# A helical minibinder against a tRNA synthetase anticodon-binding domain

The starting design is a 93-residue, three-helix minibinder. Its target is an aminoacyl-tRNA synthetase class I anticodon-binding domain-containing protein from a Vulcanimicrobiota bacterium.

Target sequence: MSDHVETLDQLPALAAQVLHDDVRVEPSGKDALAPPEARAMVEELAATADANGDRATLAAATTKDSLVQLGAKHGVKGRALYRPIRIAATGEEHGVELPILLPLLGSRRLAARIRSALTQV

Starting binder: RIDALLNLFEYFLKQFQKGNKKTSKKLKDNDDDLSEKSKKKIRKKLDKYEKIMKKMADVISELKKAKEKGKDGDKKVIKKAKKELLKLAKDLS

All structures and outcomes here are computed, and none is measured.

Helix 1 supplies most of the interface. Its Leu5, Leu8, Tyr11, Phe12 and Phe16 cover a hydrophobic surface formed by target Leu8, Leu11, Leu14, Ala15, Val18, Leu19, Ile100 and Leu104. Asn7 hydrogen-bonds to target Arg55 and the target backbone at Leu104, while Glu10 forms a salt bridge with that arginine. Tyr49 in helix 2 and Leu92 in helix 3 both reach target Leu8.

Each step mutates the template, the best design so far, and is judged against it. Residues belong to the binder unless marked as the target's.

## The hydrophobic face and the binder's N-terminus

Step 1 is Phe12Asn + Leu85His. Phe12 rests on target Leu11, and Leu85 grazes target Ala15 and Leu19. Honestly, the mutant looks like a big step backward in the prediction. No reliable binding pose emerges, perhaps because both new side chains bring polar groups to a nonpolar surface.

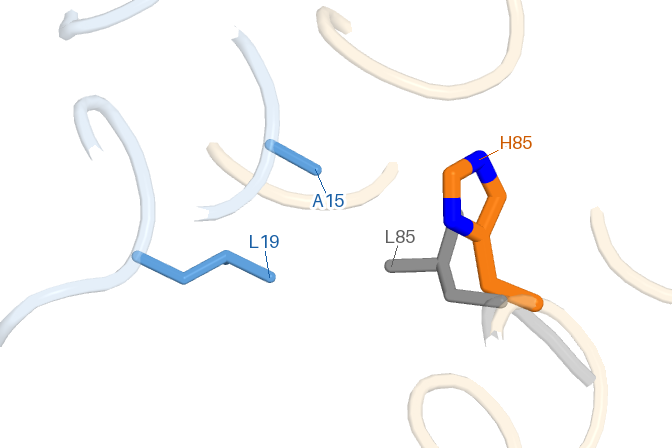
Leu85His overlaid on the template's pose near target Ala15 and Leu19, with the old side chain gray, the new one orange and target residues blue. The close-ups each come from a single predicted structure, whose polar contacts are dashed; only those that persist from model to model count as bonds in the text.

Step 2 is Tyr11Phe + Leu92Ile. Tyr11 lies against target Leu14, Ile100 and Leu104, and Leu92 against target Leu8. The variant gains predicted affinity and becomes the template. Phe11 keeps the tyrosine's partners and adds target Leu11, while Ile92 covers target Leu8, Leu11 and Pro12. Some contacts elsewhere lapse, including those of Thr23 with target Met1 and Tyr49 with target His4. Removing a hydroxyl from greasy surroundings may help, as may the broader packing at 92.

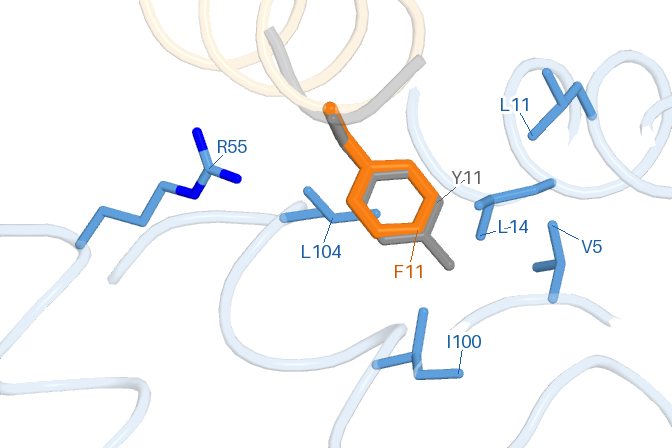
Tyr11Phe among target Val5, Leu11, Leu14, Arg55, Ile100 and Leu104.

Step 3 is Arg1Lys + Leu85Phe. Arg1 brushes target Arg109, and Leu85 now sits on target Ala15. All told, the variant is predicted to bind far more weakly, and it is dropped. The model cannot place it with confidence. Since lysine preserves the charge, the rigid ring at 85 is the likelier problem.

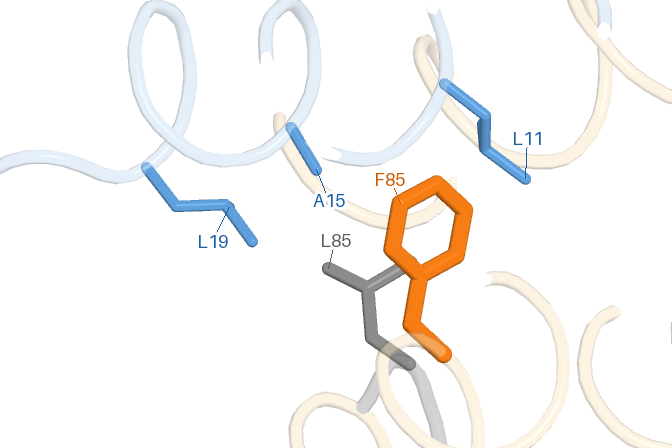
Leu85Phe beside target Leu11, Ala15 and Leu19.

Step 4, Arg1Met + Leu85Met, changes the same residues by target Arg109 and Ala15. The computed outcome is a more stable complex, and this is the new template. Met1 lies along target Arg109, Met85 spans target Ala15 and Leu19, and Gln15 picks up target Leu11. Methionine plausibly relieves charge repulsion at position 1 and bends to fit at 85, though their shares cannot be separated.

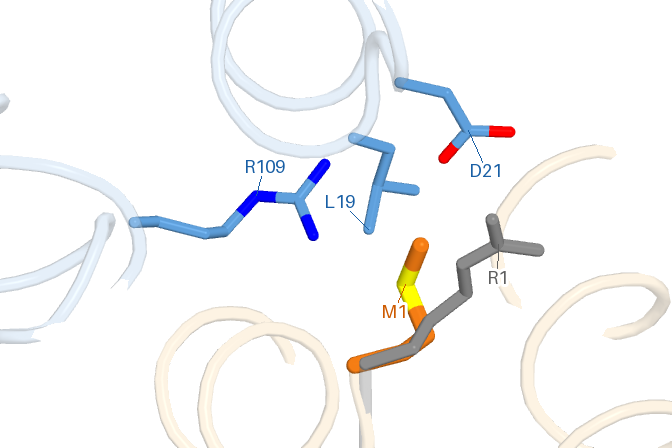
Arg1Met near target Leu19, Asp21 and Arg109.

## Around target Leu8 and Leu19

Step 5 is Phe16Ile + Lys82Val. Phe16 covers target Leu8 and Leu11, and Lys82 just reaches target Asp21. The modelled mutant looks like a major setback. It has no dependable pose. Isoleucine may be too short to replace the ring, and valine gives up a charge that complements the aspartate.

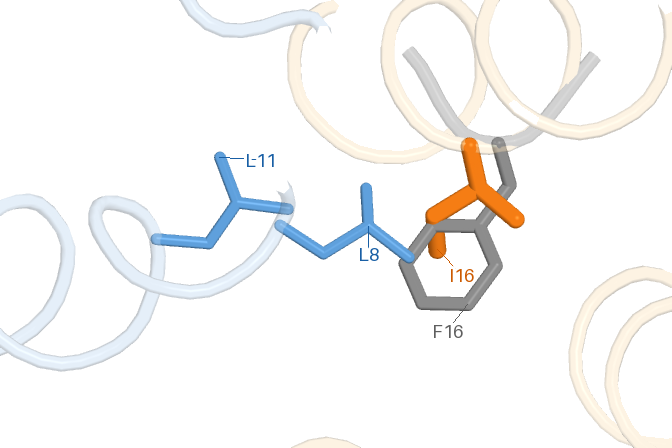
Phe16Ile overlaid on the template's pose, with target Leu8 and Leu11.

Step 6 is Leu5Glu + Ile92Val. Leu5 touches target Leu19, and Ile92 touches target Leu8, Leu11 and Pro12. The variant loses much of its predicted affinity. The binder shifts: Glu5 forms a salt bridge with target Arg109, Phe9 and Phe12 meet target Leu19, and Val92 retains only target Leu11. Asn7 loses its hydrogen bonds to the backbone of target Pro103 and Leu104. The new ion pair apparently cannot repay these losses.

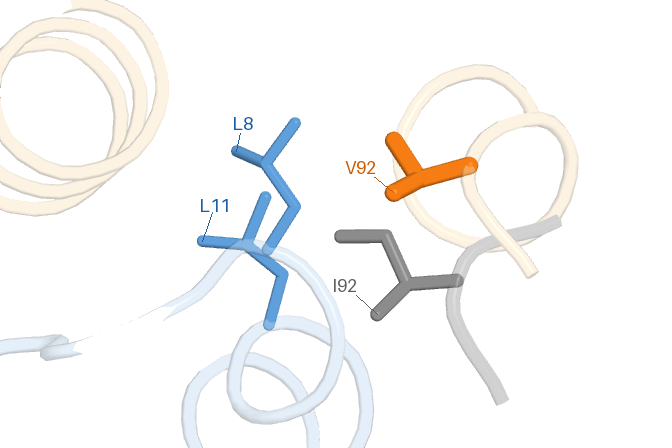
Ile92Val by target Leu8 and Leu11, with the old binder overlaid on the new pose.

Step 7 is Met85Glu + Ser93Gly. Met85 bridges target Ala15 and Leu19, while Ser93 has no lasting contact. Overall, predicted binding is much weaker. No convincing pose is found, probably because a carboxylate is costly to bury against these nonpolar residues.

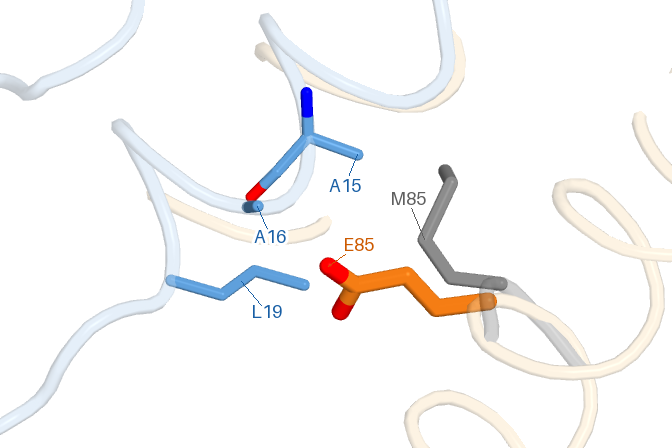
Met85Glu overlaid on the template's pose near target Ala15, Ala16 and Leu19.

## The patch around target Val18

Step 8 is Ala4Ile + Leu8Tyr. Ala4 lightly touches target Val18, Leu104, Leu105 and Arg109, and Leu8 nestles against target Ala15, Val18 and Leu19. In the calculation, the pair strongly destabilizes the complex. The pose is uncertain. Enlarging side chains on adjacent helical turns may hold helix 1 off the surface.

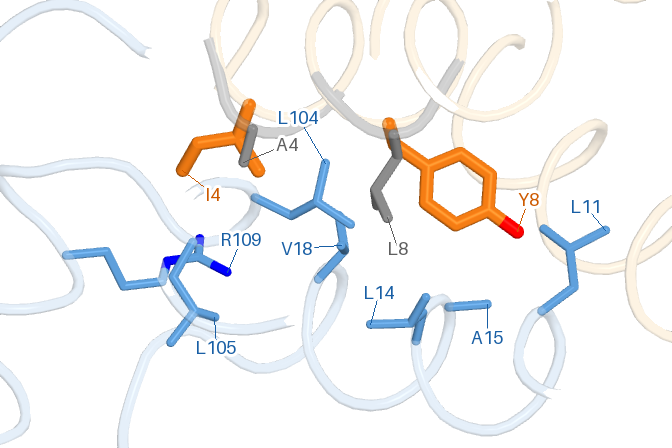
Leu8Tyr + Ala4Ile with target Leu14, Ala15, Val18, Leu104 and Arg109.

Step 9 is Leu8Arg + Ala89Tyr. Leu8 occupies that same patch, and Ala89 sits against target Pro12. Frankly, the mutant looks far worse in the model. It finds no clear pose. Arginine would put a charge among hydrophobic residues, and tyrosine may crowd the proline; either could be enough.

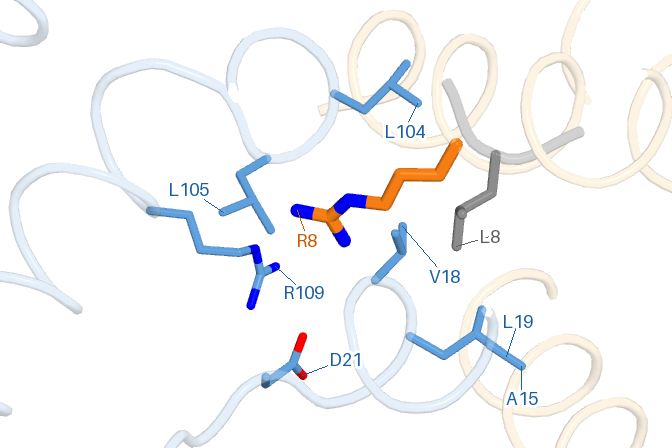
Leu8Arg near target Ala15, Val18, Leu19 and Asp21.

## The aromatic cover over target Leu11

Step 10 is Phe12Glu + Ile92Phe. Phe12 now contacts target Leu11 and Ala15, and Ile92 spans target Leu8, Leu11 and Pro12. The variant's predicted affinity falls steeply. Glu12 keeps only target Leu11, and Phe92 only target Leu8. Phe11 and Gln15 also leave target Leu11, and Asn7 loses its bond to target Pro103. A charge and an ill-fitting ring seem to loosen the packing well beyond their own sites.

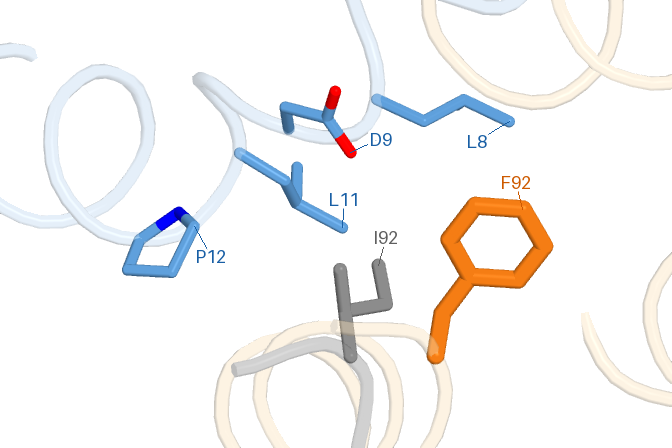
Ile92Phe with target Leu8, Asp9, Leu11 and Pro12.

Step 11 is Phe16Glu + Ser93Asp. Phe16 lies over target Leu8 and Leu11, while Ser93 is free of the target. Taken together, the mutations are expected to weaken binding greatly. Glu16 makes no stable contact, and Asp93 merely skims target Leu8 and Pro12. Tyr49 loses target Leu8, and Ile92 loses target Pro12. As in step 5, the ring at 16 is probably missed.

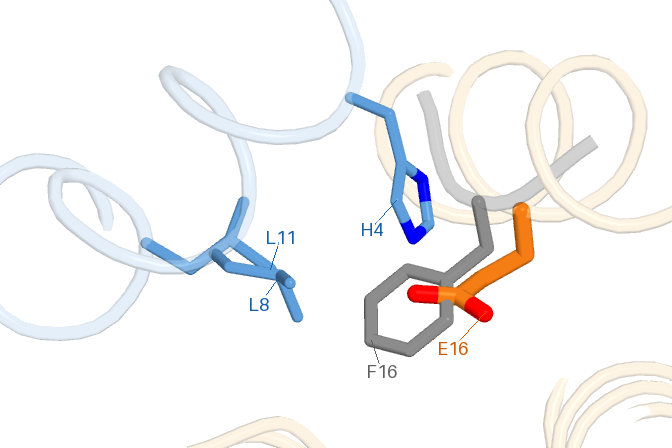
Phe16Glu near target His4, Leu8 and Leu11.

## Along helix 1, from target Leu104 to the target's N-terminus

Step 12 is Asn7Gln + Phe12Asn. Asn7 leans on target Arg55 and Leu104 and hydrogen-bonds to the backbone of target Pro103 and Leu104. Phe12 covers target Leu11 and Ala15. The predicted result is a much less stable complex. No trustworthy pose appears. Glutamine's extra carbon may misplace the amide, but Phe12Asn also featured in the loss at step 1, so blame is uncertain.

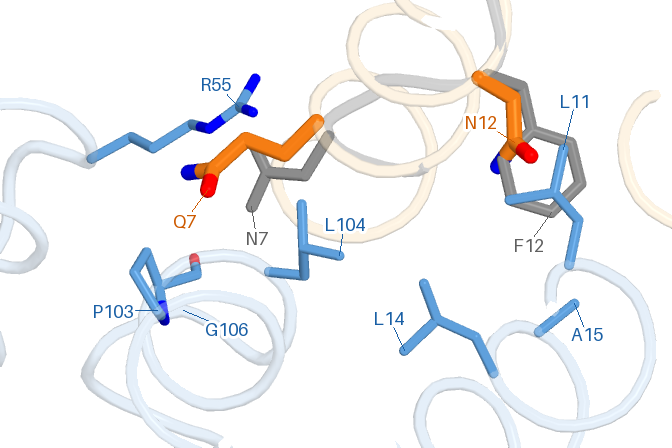
Asn7Gln + Phe12Asn overlaid on the template's pose, with target Leu11, Ala15, Arg55, Pro103 and Leu104.

Step 13 is Ala4Lys + Asn7Gln. Ala4 sits close to target Val18, Leu104, Leu105 and Arg109, next to Asn7's backbone bonds. The prediction makes this mutant look like a long step backward. Its placement is unresolved. Besides the longer amide, lysine may be poorly accommodated beside target Arg109.

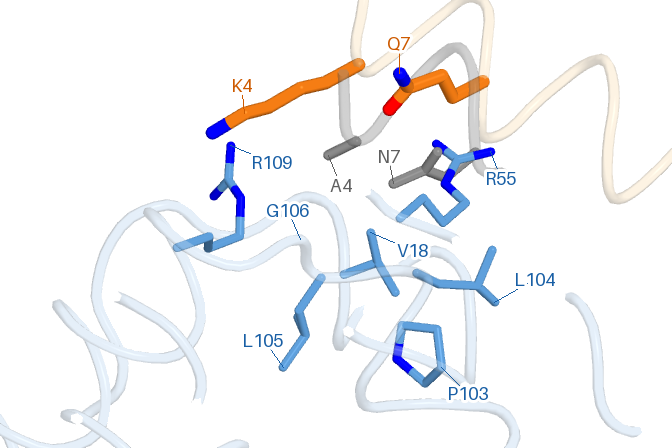
Asn7Gln + Ala4Lys near target Val18, Arg55, Pro103, Leu104 and Arg109.

Step 14 is Ala4Pro + Gln15Met. Ala4 has the same light contacts, and Gln15 rests on target Leu11. The variant roughly keeps its predicted affinity, and the template stays. Pro4 grazes the same residues as alanine, while Met15 only brushes target Val5 and Leu8. Proline is compact and often tolerated in a helix's first turn, which may explain why it fits.

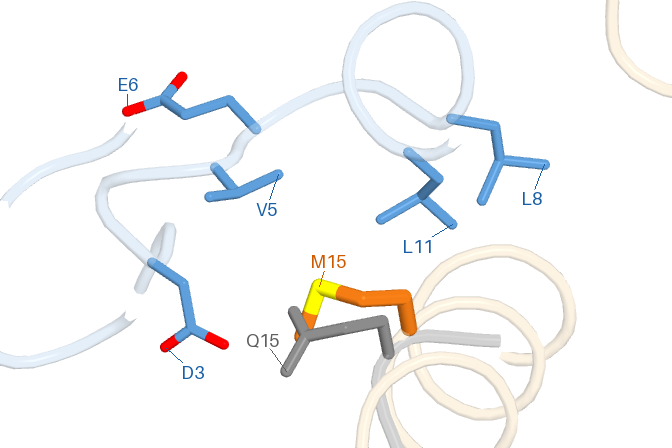
Gln15Met with target Asp3, Val5, Glu6, Leu8 and Leu11.

Step 15 is Asn7Leu + Lys82Glu. Asn7 bonds to the backbone of target Pro103 and Leu104, and Lys82 is near target Asp21. On balance, modelled binding is far weaker. Leu7 still contacts target Arg55 and Leu104, but its side chain cannot hydrogen-bond. Glu82 reaches target Leu19 and pairs with target Arg109, while Leu5 loses target Leu19 and Leu8 loses target Ala15. As in step 6, a new salt bridge seems a poor trade for Asn7's bonds and the original packing.

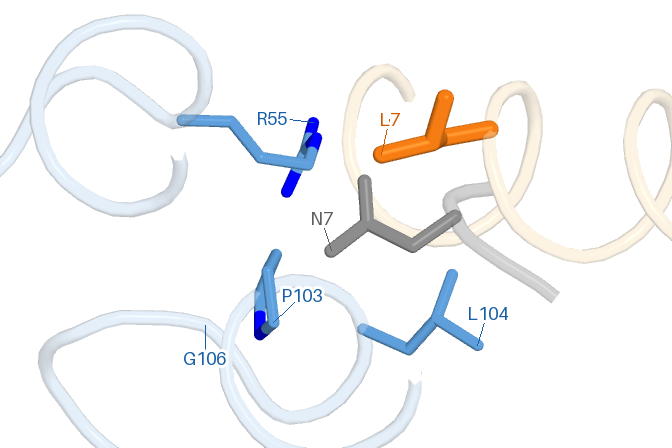
Asn7Leu with target Arg55, Pro103, Leu104 and Gly106.

## The far end of helix 1, and helix 2

Step 16 is Gly19Ala + Ile42Arg. Neither original residue has a persistent target contact. The pair is computed to stabilize the complex and enters the template. Ala19 just touches target Leu8, and Arg42 stays clear of the target. These contacts explain little, though alanine may steady the helix better than glycine.

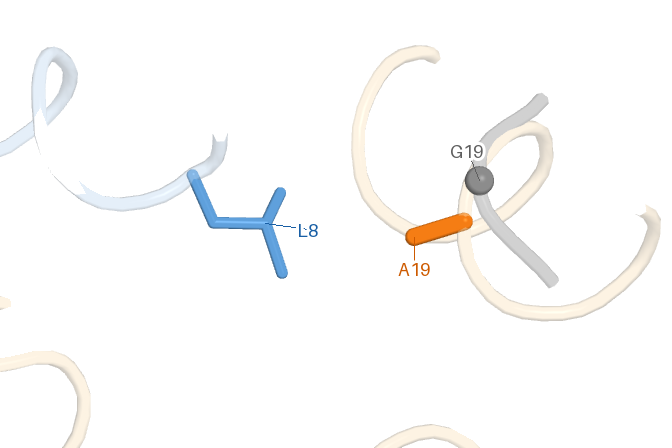
Gly19Ala beside target Leu8.

Step 17 is Lys18Phe + Met56Ala. Lys18 grazes target His4, while Met56 makes no regular contact. Honestly, the mutant looks like an improvement in the prediction, and it is kept. Phe18 packs against target His4, and Ala56 remains off the interface. Gln15 now also touches that histidine and hydrogen-bonds to the backbone of target Asp3. The ring may help settle the target's N-terminal loop, though an indirect effect of Ala56 is possible.

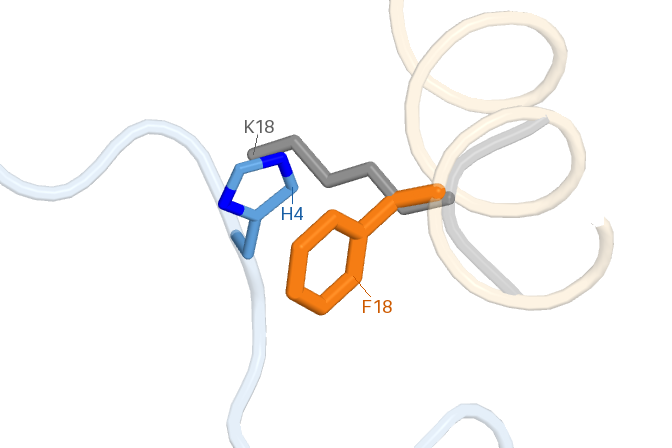
Lys18Phe beside target His4.

## What the target wants

The best design carries Arg1Met + Tyr11Phe + Lys18Phe + Gly19Ala + Ile42Arg + Met56Ala + Leu85Met + Leu92Ile. It is predicted to bind far better than the start, with a confidently modelled interface.

Final binder: MIDALLNLFEFFLKQFQFANKKTSKKLKDNDDDLSEKSKKKRRKKLDKYEKIMKKAADVISELKKAKEKGKDGDKKVIKKAKKEMLKLAKDIS

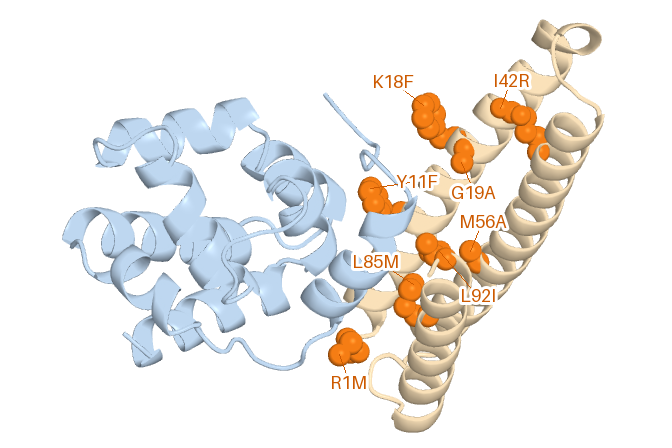
The final complex, with the target pale blue, the binder pale orange and side chains that differ from the start as orange spheres.

Because mutations come in pairs, single-position preferences are inferences. The predictions favor a continuous hydrophobic face on helix 1: leucines at 5 and 8 by target Leu19, and phenylalanines at 11, 12 and 16 around target Leu11. Helix 3 completes it with flexible Met85, small Ala89 and branched Ile92.

At the edges, they favor Asn7's short amide against the backbone of target Pro103 and Leu104, a compact residue at 4, neutral Met1 by target Arg109, and Phe18 on target His4. The best design also has Gln15 bonding to the target backbone at Asp3 and Val5, and salt bridges from Glu10 to target Arg55 and Lys82 to target Asp21.

The predictions disfavor polar or charged side chains on the hydrophobic face, rings at 8, 85, 89 or 92, and salt bridges to target Arg109 that come at the cost of Asn7's hydrogen bonds.